The target was the sulfur reduction protein DsrE from the Terrabacteria group, possibly a single domain of it: MDSQRVKIAFLIITDDVQRATPGLVMATRLKVNRGADVRVLFFGPGVKLASSGAIDEQLTAMREAGLVPTACTANADQYGVRAEIDSRPIERLAAGAEVAAYATEGYTVLSF

The starting binder was a nanobody (VHH) of 122 residues: EVQLVESGGGVVQPGGSLRLSCAASGFTLSDNYMYWYRQAAGIERELIASITPSGYTIYVDSVKGRFTISRDNSENTMYLQMNSLRAEDTGLYYCARKPFPKRTGRVAKLYWGQGTLVTVSS

Backbone model:
Amino acid sequence: MDSQRVKIAFLIITDDVQRATPGLVMATRLKVNRGADVRVLFFGPGVKLASSGAIDEQLTAMREAGLVPTACTANADQYGVRAEIDSRPIERLAAGAEVAAYATEGYTVLSF
Amino acid sequence: EVQLVESGGGVVQPGGSLRLSCAASGFTLSDNYMYWYRQAAGIERELIASITPSGYTIYVDSVKGRFTISRDNSENTMYLQMNSLRAEDTGLYYCARKPFPKRTGRVAKLYWGQGTLVTVSS
Repeated sequence: MDSQRVKIAFLIITDDVQRATPGLVMATRLKVNRGADVRVLFFGPGVKLASSGAIDEQLTAMREAGLVPTACTANADQYGVRAEIDSRPIERLAAGAEVAAYATEGYTVLSF
Repeated sequence: EVQLVESGGGVVQPGGSLRLSCAASGFTLSDNYMYWYRQAAGIERELIASITPSGYTIYVDSVKGRFTISRDNSENTMYLQMNSLRAEDTGLYYCARKPFPKRTGRVAKLYWGQGTLVTVSS
């Protein structure tokens, strides 16, 4: 009778666009095609990748799917890329609290 | 009239080095996101290195520690120093430009050079 809603958080740590892209595409497809409860968090070097322009097509696809990724504010400040992050459809937040919430709210966390 | 002209490609033995140049005209290179892409035969172009307007650099794992992107703002030129070259580094190397977005949420278009060929063979 009861089906569980798929709850998946994508933690993007890599700054390698080739490693990150499959995860970002999968996150978008799960949101659109499966009705999943999807979160995307750029953390550590992933914030550099998100600020680089290299994944802008994937960011646009996520926005069009109603999925707004998040990025660690401390890392954005560390790398000096706050303006680059803020020019994109990304919300900044405290990553530690966000990851803790994924655990307590029952998300499966996939790391890229 | 915006132009990107790559140069410095050639034939080199494995373990060798090359330095690629991307001369920019019609825009200020340091105000833009700048990239090096490469394309091996039968494969889509892949990003290998980038430098942001703030000067921050990013590399794909396959080139980290071997390739260095840099720029000379007085010459409006970007470089890719390629060391410890391997056969799998063979391909066409393109520089590419993306302007900093003037509007929040807008994705700027990539502008491409013509490419320079790098062949790594024994």

The site was made of helices and adjoining loops. Target residues Lys48 to Asp56 formed its center, meeting binder Tyr33 and Tyr35 in CDR1, Tyr56 and Ile58 in CDR2, and Lys98 and Val107 in CDR3. One flank, target Asp15 to Gln18, faced mainly the nanobody framework, while the other, around target Glu84 to Arg88, faced CDR1 and CDR3. Numbering is sequential along each chain and follows no antibody scheme.

All structures and outcomes described here were model predictions, and none came from experiment. Each mutant was built on the running best, initially the starting binder, and compared with it.

## Mutant 1: V107Y

Binder Val107 in CDR3 rested against target Asp56 and Thr60. With tyrosine in its place, predicted binding was essentially unchanged, and valine stayed. The tyrosine lay against target Glu57 instead and hydrogen-bonded to it, apparently trading one interaction for another of similar worth.

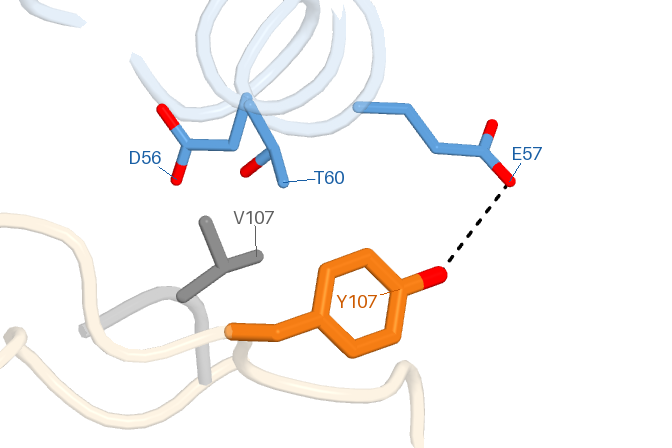
V107Y is shown with target Asp56, Glu57 and Thr60, with the old side chain gray, the new one orange and target residues blue. Each close-up shows one of several predicted models, with close polar atoms joined by dashes; the discussion ignores those that don't recur across predictions.

## Mutant 2: S50A

Binder Ser50 in CDR2 only grazed target Ser52. Predicted affinity increased with alanine, and the swap entered the running best. Ala50 made no lasting contact with the target, so contacts did not explain the gain. Removing a poorly paired hydroxyl may have helped.

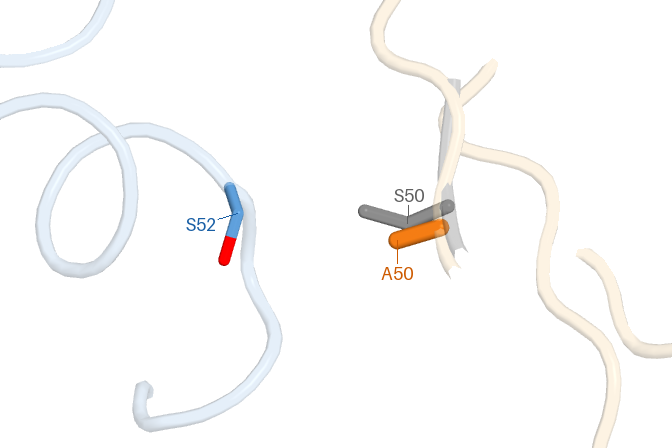
S50A is shown with target Ser52.

## Mutant 3: K98Q

Binder Lys98 in CDR3 formed a salt bridge with target Asp56 and a hydrogen bond to the backbone of target Gly53. Glutamine made predicted binding far weaker and was not kept. The mutant could not be placed reliably on the target. Glutamine can donate hydrogen bonds but is shorter and neutral, which suggested that lysine's charge and reach mattered.

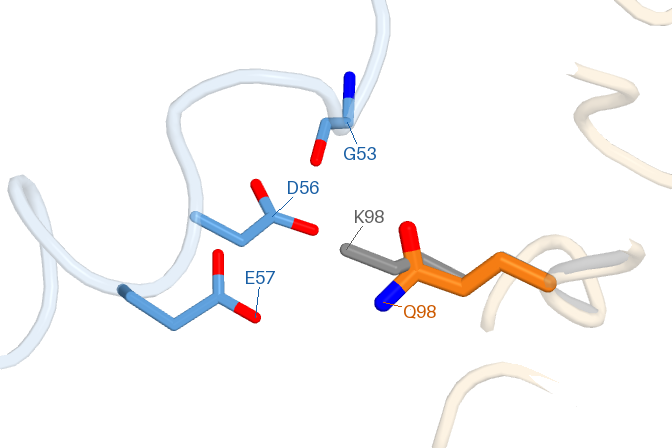
K98Q is laid onto the earlier design's pose, with target Gly53, Asp56 and Glu57.

## Mutant 4: I58L, T104G and V107L

Binder Ile58 in CDR2, which touched target Asp15, Lys48 and Ser52, became leucine. In CDR3, Thr104, hydrogen-bonded to the backbone of target Ser87, became glycine, and Val107, lying against target Asp56, became leucine. Predicted binding was stronger, and all three swaps were carried forward.

Both leucines retained their predecessors' partners, with Leu58 adding target Leu49 and Leu107 adding target Leu59 and Pro89. Gly104 only brushed target Ser87, while binder Phe100 and Arg103 gained contact with target Ala83 and Asp86, respectively. Fuller nonpolar packing was a plausible cause, though no swap could be credited alone.

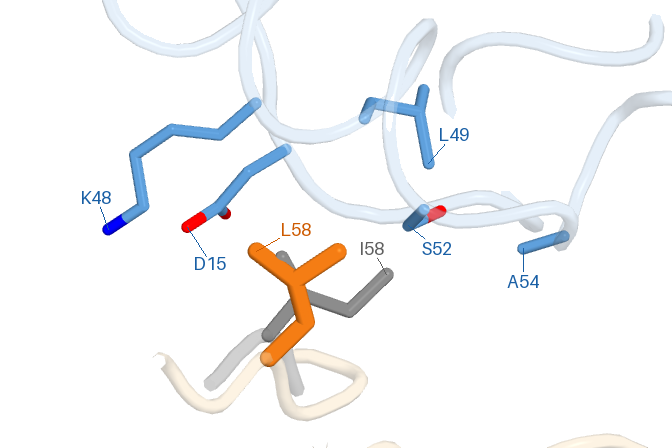
I58L is shown with target Asp15, Lys48, Leu49, Ser52 and Ala54.

## Mutant 5: L58F, Y59W and F100Y

Three binder side chains were enlarged. In CDR2, Leu58 had sat among target Asp15, Lys48, Leu49 and Ser52, and Tyr59 had skimmed target Asp15 and Asp16. In CDR3, Phe100 had covered target Ala83 and Glu84. The calculation strongly disfavored the combination, which was dropped. No dependable binding geometry emerged. Crowding was possible, but its source could not be assigned.

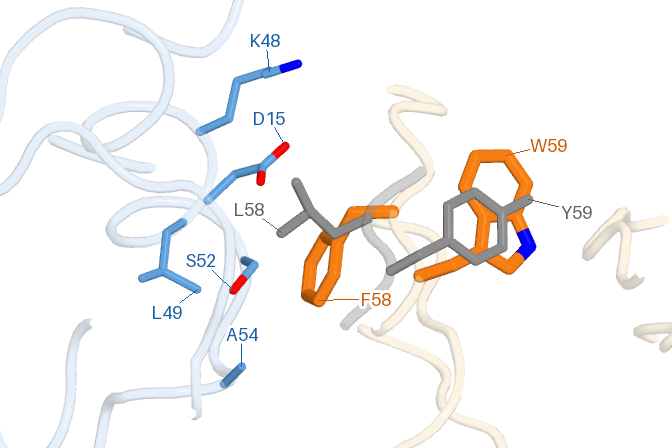
L58F and Y59W are shown with target Asp15, Lys48, Leu49, Ser52 and Ala54.

## Mutant 6: Y56S

Binder Tyr56 in CDR2 leaned on target Lys48 and Val81, hydrogen-bonding to the Lys48 backbone and to target Ser51. Serine left predicted binding about the same, and the running best stood.

Ser56 scarcely reached the target. Elsewhere, binder Thr52 gained a hydrogen bond to target Glu84, and binder Tyr33 exchanged its bond to target Ser51 for packing against target Glu84 and Arg88. Such adjustments may have offset the missing ring.

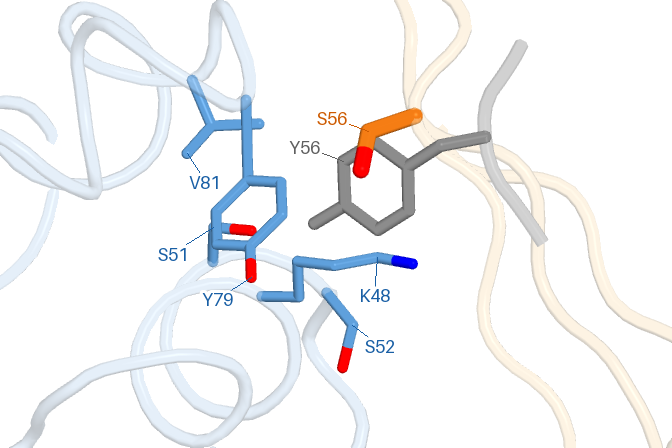
Y56S is shown with target Lys48, Ser51, Ser52, Tyr79 and Val81.

## Mutant 7: Y56V

The same binder tyrosine, with its contacts to target Lys48, Ser51 and Val81, was swapped for valine. Predicted binding improved, making this the running best. Val56 touched only target Lys48, while binder Ser54 gained a hydrogen bond to target Glu84 and binder Phe100 reached target Ser87. Valine perhaps preserved nonpolar contact that serine could not, while leaving its neighbors more room than tyrosine did.

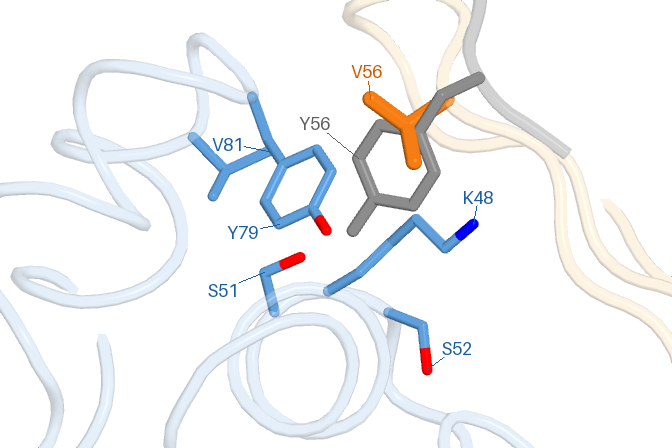
Y56V is shown with target Lys48, Ser51, Ser52, Tyr79 and Val81.

## Mutant 8: F100V

The ring of binder Phe100 in CDR3 lay across target Ala83, Glu84 and Ser87. Predicted affinity hardly moved with valine, and phenylalanine was retained. Val100 had no persistent target contact, and binder Tyr33 lost its bond to the backbone of target Ser51. The ring therefore seemed to contribute less than its contacts implied.

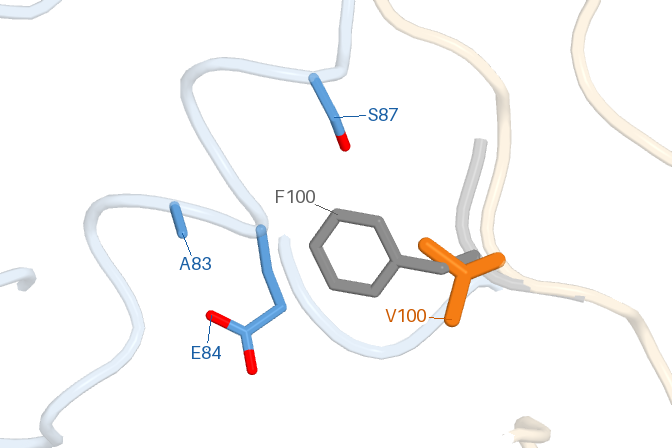
F100V is shown with target Ala83, Glu84 and Ser87.

## Mutant 9: Y35L

Binder Tyr35 in CDR1 hydrogen-bonded to the backbone of target Ser52. Leucine was expected to reduce affinity sharply and was not adopted. Leu35 found no stable partner on the target, and binder Thr52 also lost contact with target Ser52. Shorter and lacking a hydroxyl, leucine could not reproduce the bond, a likely reason for the loss.

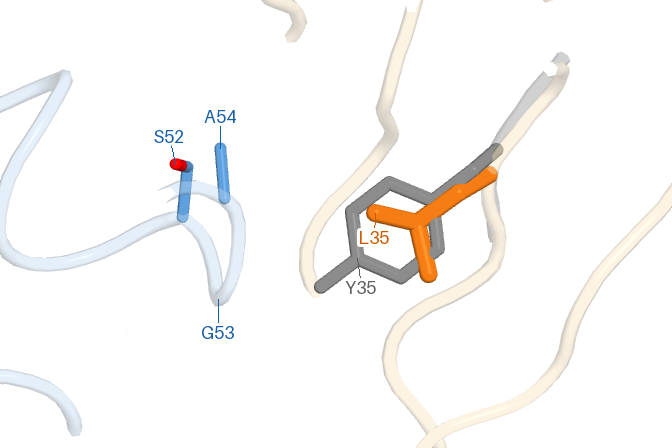
Y35L is shown with target Ser52, Gly53 and Ala54.

## Mutant 10: Y35H, L58F and P101Y

Each CDR received a swap. Binder Tyr35 had bonded to the backbone of target Ser52, binder Leu58 had touched target Lys48, Leu49 and Ser52, and binder Pro101 had rested on target Arg88. Predicted binding was far weaker, and the running best remained. The modelled complex was too uncertain to interpret. Losing Tyr35 was a reasonable suspect after Y35L, but either accompanying swap could have contributed.

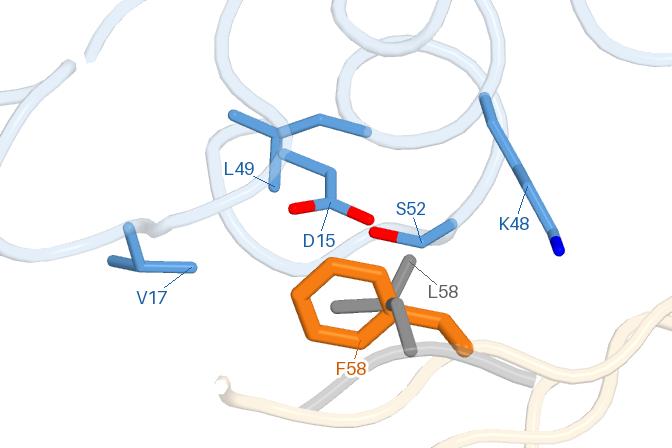
L58F is shown with target Asp15, Val17, Lys48, Leu49 and Ser52.

## Mutant 11: F100T

Binder Phe100, still against target Ala83, Glu84 and Ser87, was swapped for the small, polar threonine. The calculation showed no clear preference, so phenylalanine stayed. Like valine, threonine made no lasting target contact, and binder Tyr33 lost its bond to target Ser51, although binder Leu107 picked up target Leu59. This largely polar patch apparently had little need of an aromatic partner.

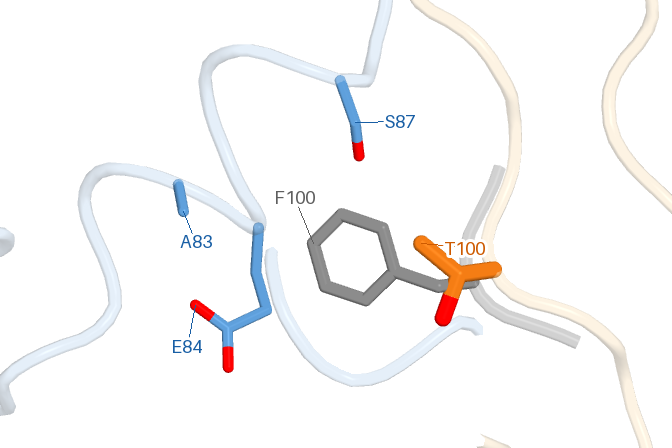
F100T is shown with target Ala83, Glu84 and Ser87.

## Mutant 12: L58F, R103K and G104Q

Before these swaps, binder Leu58 contacted target Lys48, Leu49 and Ser52. In CDR3, Arg103 lightly touched target Asp86 and Ser87, and Gly104 had no regular partner. Predicted affinity decreased greatly, and none of the swaps was kept.

Phe58 met target Asp15, Val17 and Leu49 but left Lys48 and Ser52. Lys103 made backbone hydrogen bonds to target Arg63 and Ser87, and Gln104 grazed that arginine. Binder Thr52 shifted from target Ser52 to Glu84, while framework Leu47 and Val60 lost target Val17 and Asp16, respectively. The ring may have displaced these neighbors. L58F was common to three strongly disfavored mutants, though never examined alone.

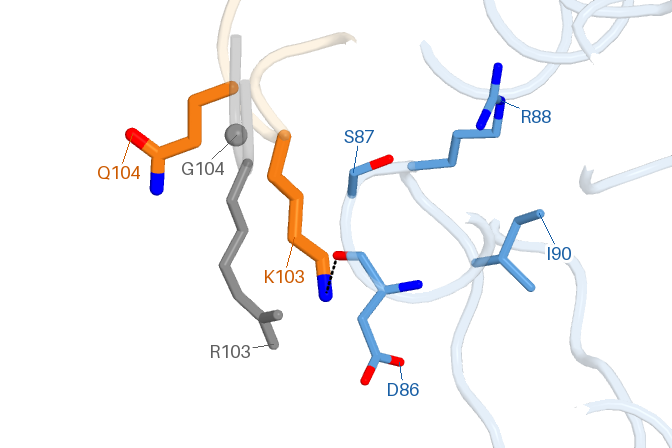
R103K and G104Q are shown with target Asp86, Ser87, Arg88 and Ile90.

## Mutant 13: S54N

Binder Ser54 in CDR2 hydrogen-bonded to target Glu84. Asparagine left predicted binding practically unchanged and was not carried forward. It kept that bond and added another to the backbone of target Gly80. Polar groups must give up water to pair with each other, which may explain why the addition brought no clear benefit.

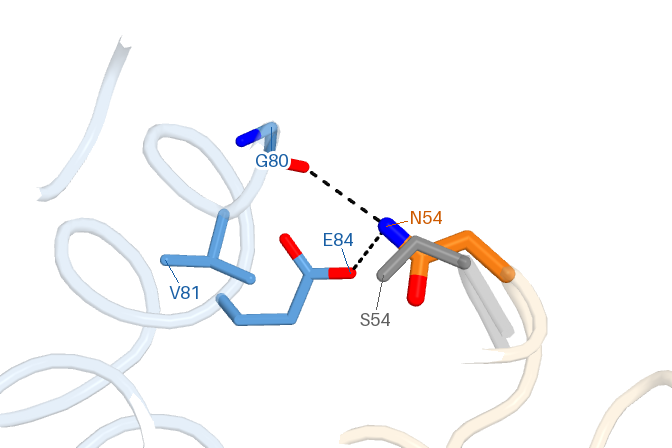
S54N is shown with target Gly80, Val81 and Glu84.

## Mutant 14: N32Y

Binder Asn32 in CDR1 had no sustained contact with the target. Tyrosine was favored by the calculation and joined the running best. It had no sustained contact either, and binder Leu107 lost touch with target Pro89, so the interface offered no direct explanation. An effect on the shape of CDR1 was conceivable.

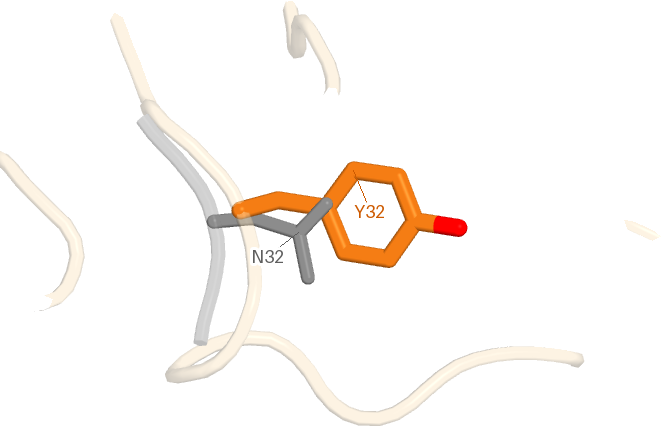
N32Y is shown with no target residue close enough to be drawn.

## Mutant 15: Y35I

Isoleucine replaced binder Tyr35, the hydrogen-bond partner of the target Ser52 backbone. Predicted binding was greatly reduced, and tyrosine stayed. Ile35 did not engage the target steadily, and new contacts from binder Leu47 to target Ala54 and binder Leu107 to target Pro89 did not compensate. As with leucine, nonpolar bulk seemed a poor substitute for tyrosine's ring and hydroxyl.

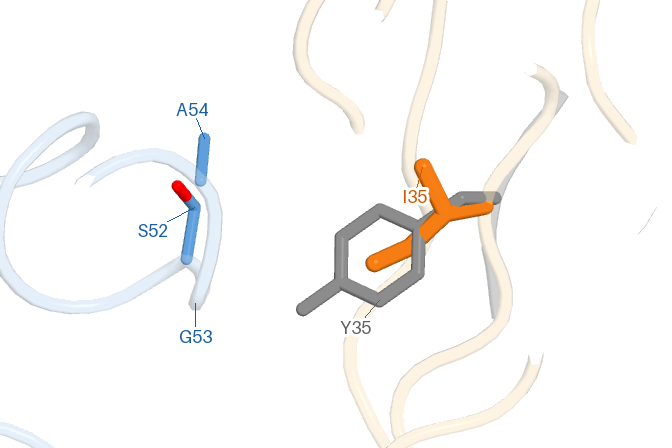
Y35I is shown with target Ser52, Gly53 and Ala54.

## Mutant 16: G105D

Binder Gly105 in CDR3 hydrogen-bonded through its backbone to target Arg63. With aspartate, predicted affinity stayed about level, and the running best was retained. Asp105 only brushed the arginine and formed no salt bridge. Binder Arg103 gained contact with target Ser87 and a bond to the target Arg88 backbone, possibly balancing the lost bond.

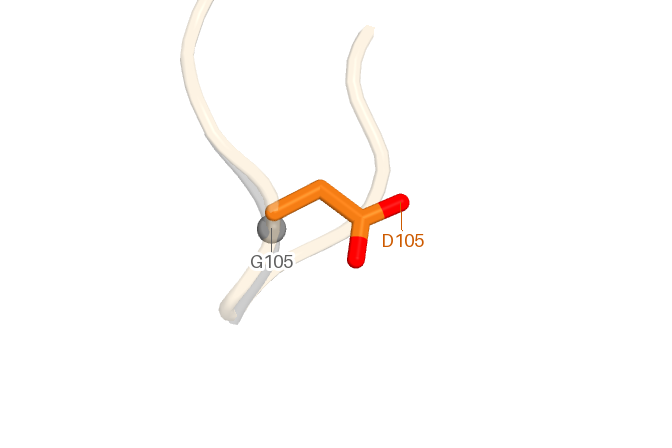
G105D is shown with no target residue close enough to be drawn.

## Mutant 17: Y33Q

Binder Tyr33 in CDR1 lay against target Ser52 and hydrogen-bonded to target Arg88 and the target Ser51 backbone. Predicted binding was weaker with glutamine, which was set aside. Only the bond to Arg88 survived, suggesting that a flexible amide could supply part of tyrosine's polar chemistry but not its packing or span.

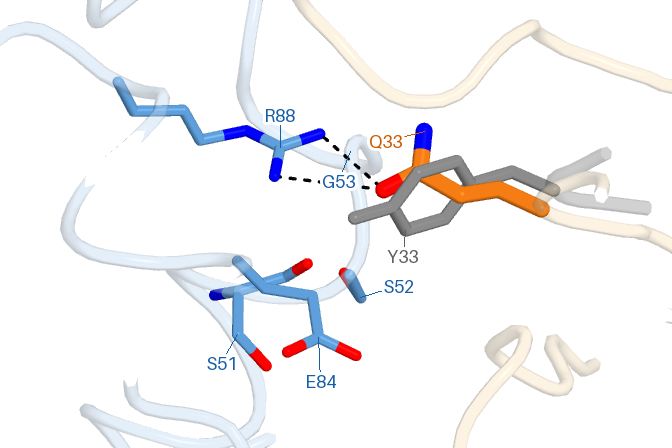
Y33Q is shown with target Ser51, Ser52, Gly53, Glu84 and Arg88.

## Mutant 18: Y33H, Y35A and K98Q

Binder Tyr33, Tyr35 and Lys98 had bonded to the target backbone at Ser51, Ser52 and Gly53, respectively. Tyr33 had also engaged target Ser52 and Arg88, and Lys98 target Asp56. Swapping all three was expected to reduce affinity severely, and the mutant was discarded. No trustworthy arrangement of the complex was found. K98Q alone had been strongly disfavored, so the share of the other swaps remained unknown.

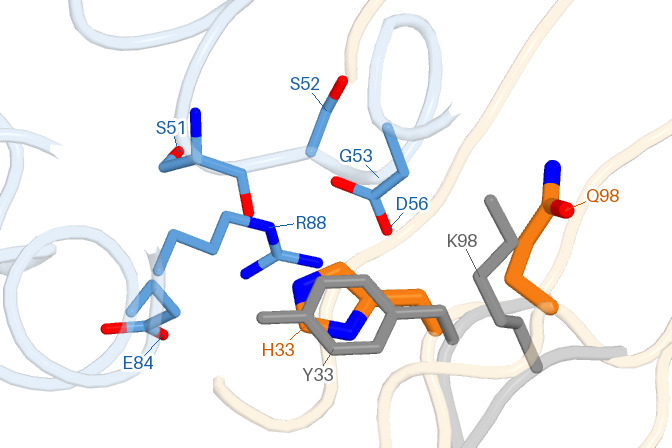
Y33H and K98Q are laid onto the earlier design's pose, with target Ser51, Ser52, Gly53, Asp56, Glu84 and Arg88.

## The overall best and the target's preferences

Mutant 14, carrying N32Y, S50A, Y56V, I58L, T104G and V107L, was the overall best: EVQLVESGGGVVQPGGSLRLSCAASGFTLSDYYMYWYRQAAGIERELIAAITPSGVTLYVDSVKGRFTISRDNSENTMYLQMNSLRAEDTGLYYCARKPFPKRGGRLAKLYWGQGTLVTVSS

Its predicted binding was far stronger than that of the starting binder, and its interface was modelled with confidence.

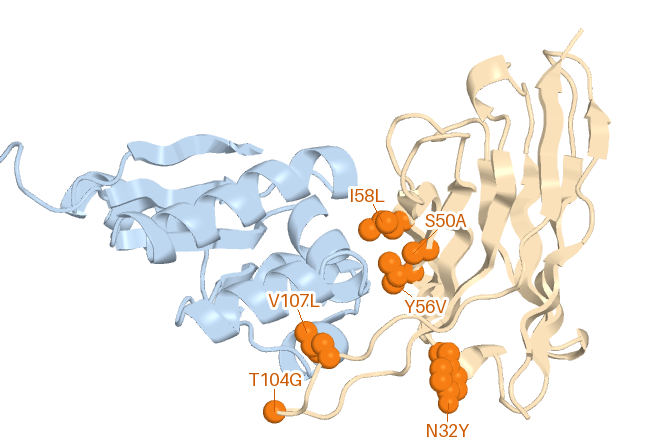
The whole final complex is shown with the target pale blue, the binder pale orange and side chains that differ from the start as orange spheres.

The predictions favored a binder that hydrogen-bonded to the target backbone from Ser51 to Gly53. This called for tyrosine at binder positions 33 and 35 and lysine at 98, which also paired with target Asp56. Around that core they favored aliphatic side chains of moderate size: valine at 56 against target Lys48 and, on the evidence of a combined mutant, leucines at 58 and 107 against target Leu49 and Leu59. Binder Ala50 and Tyr32 were preferred without evident target contact. The framework contacts with target Asp15 to Gln18 were not tested directly.

Binder positions 54, 100 and 105 tolerated the alternatives tried, and added hydrogen bonds did not by themselves raise predicted affinity. The changes to avoid in the binder, according to the predictions, were loss of the charge at 98, an aliphatic residue at 35, glutamine at 33 and, less certainly, phenylalanine at 58.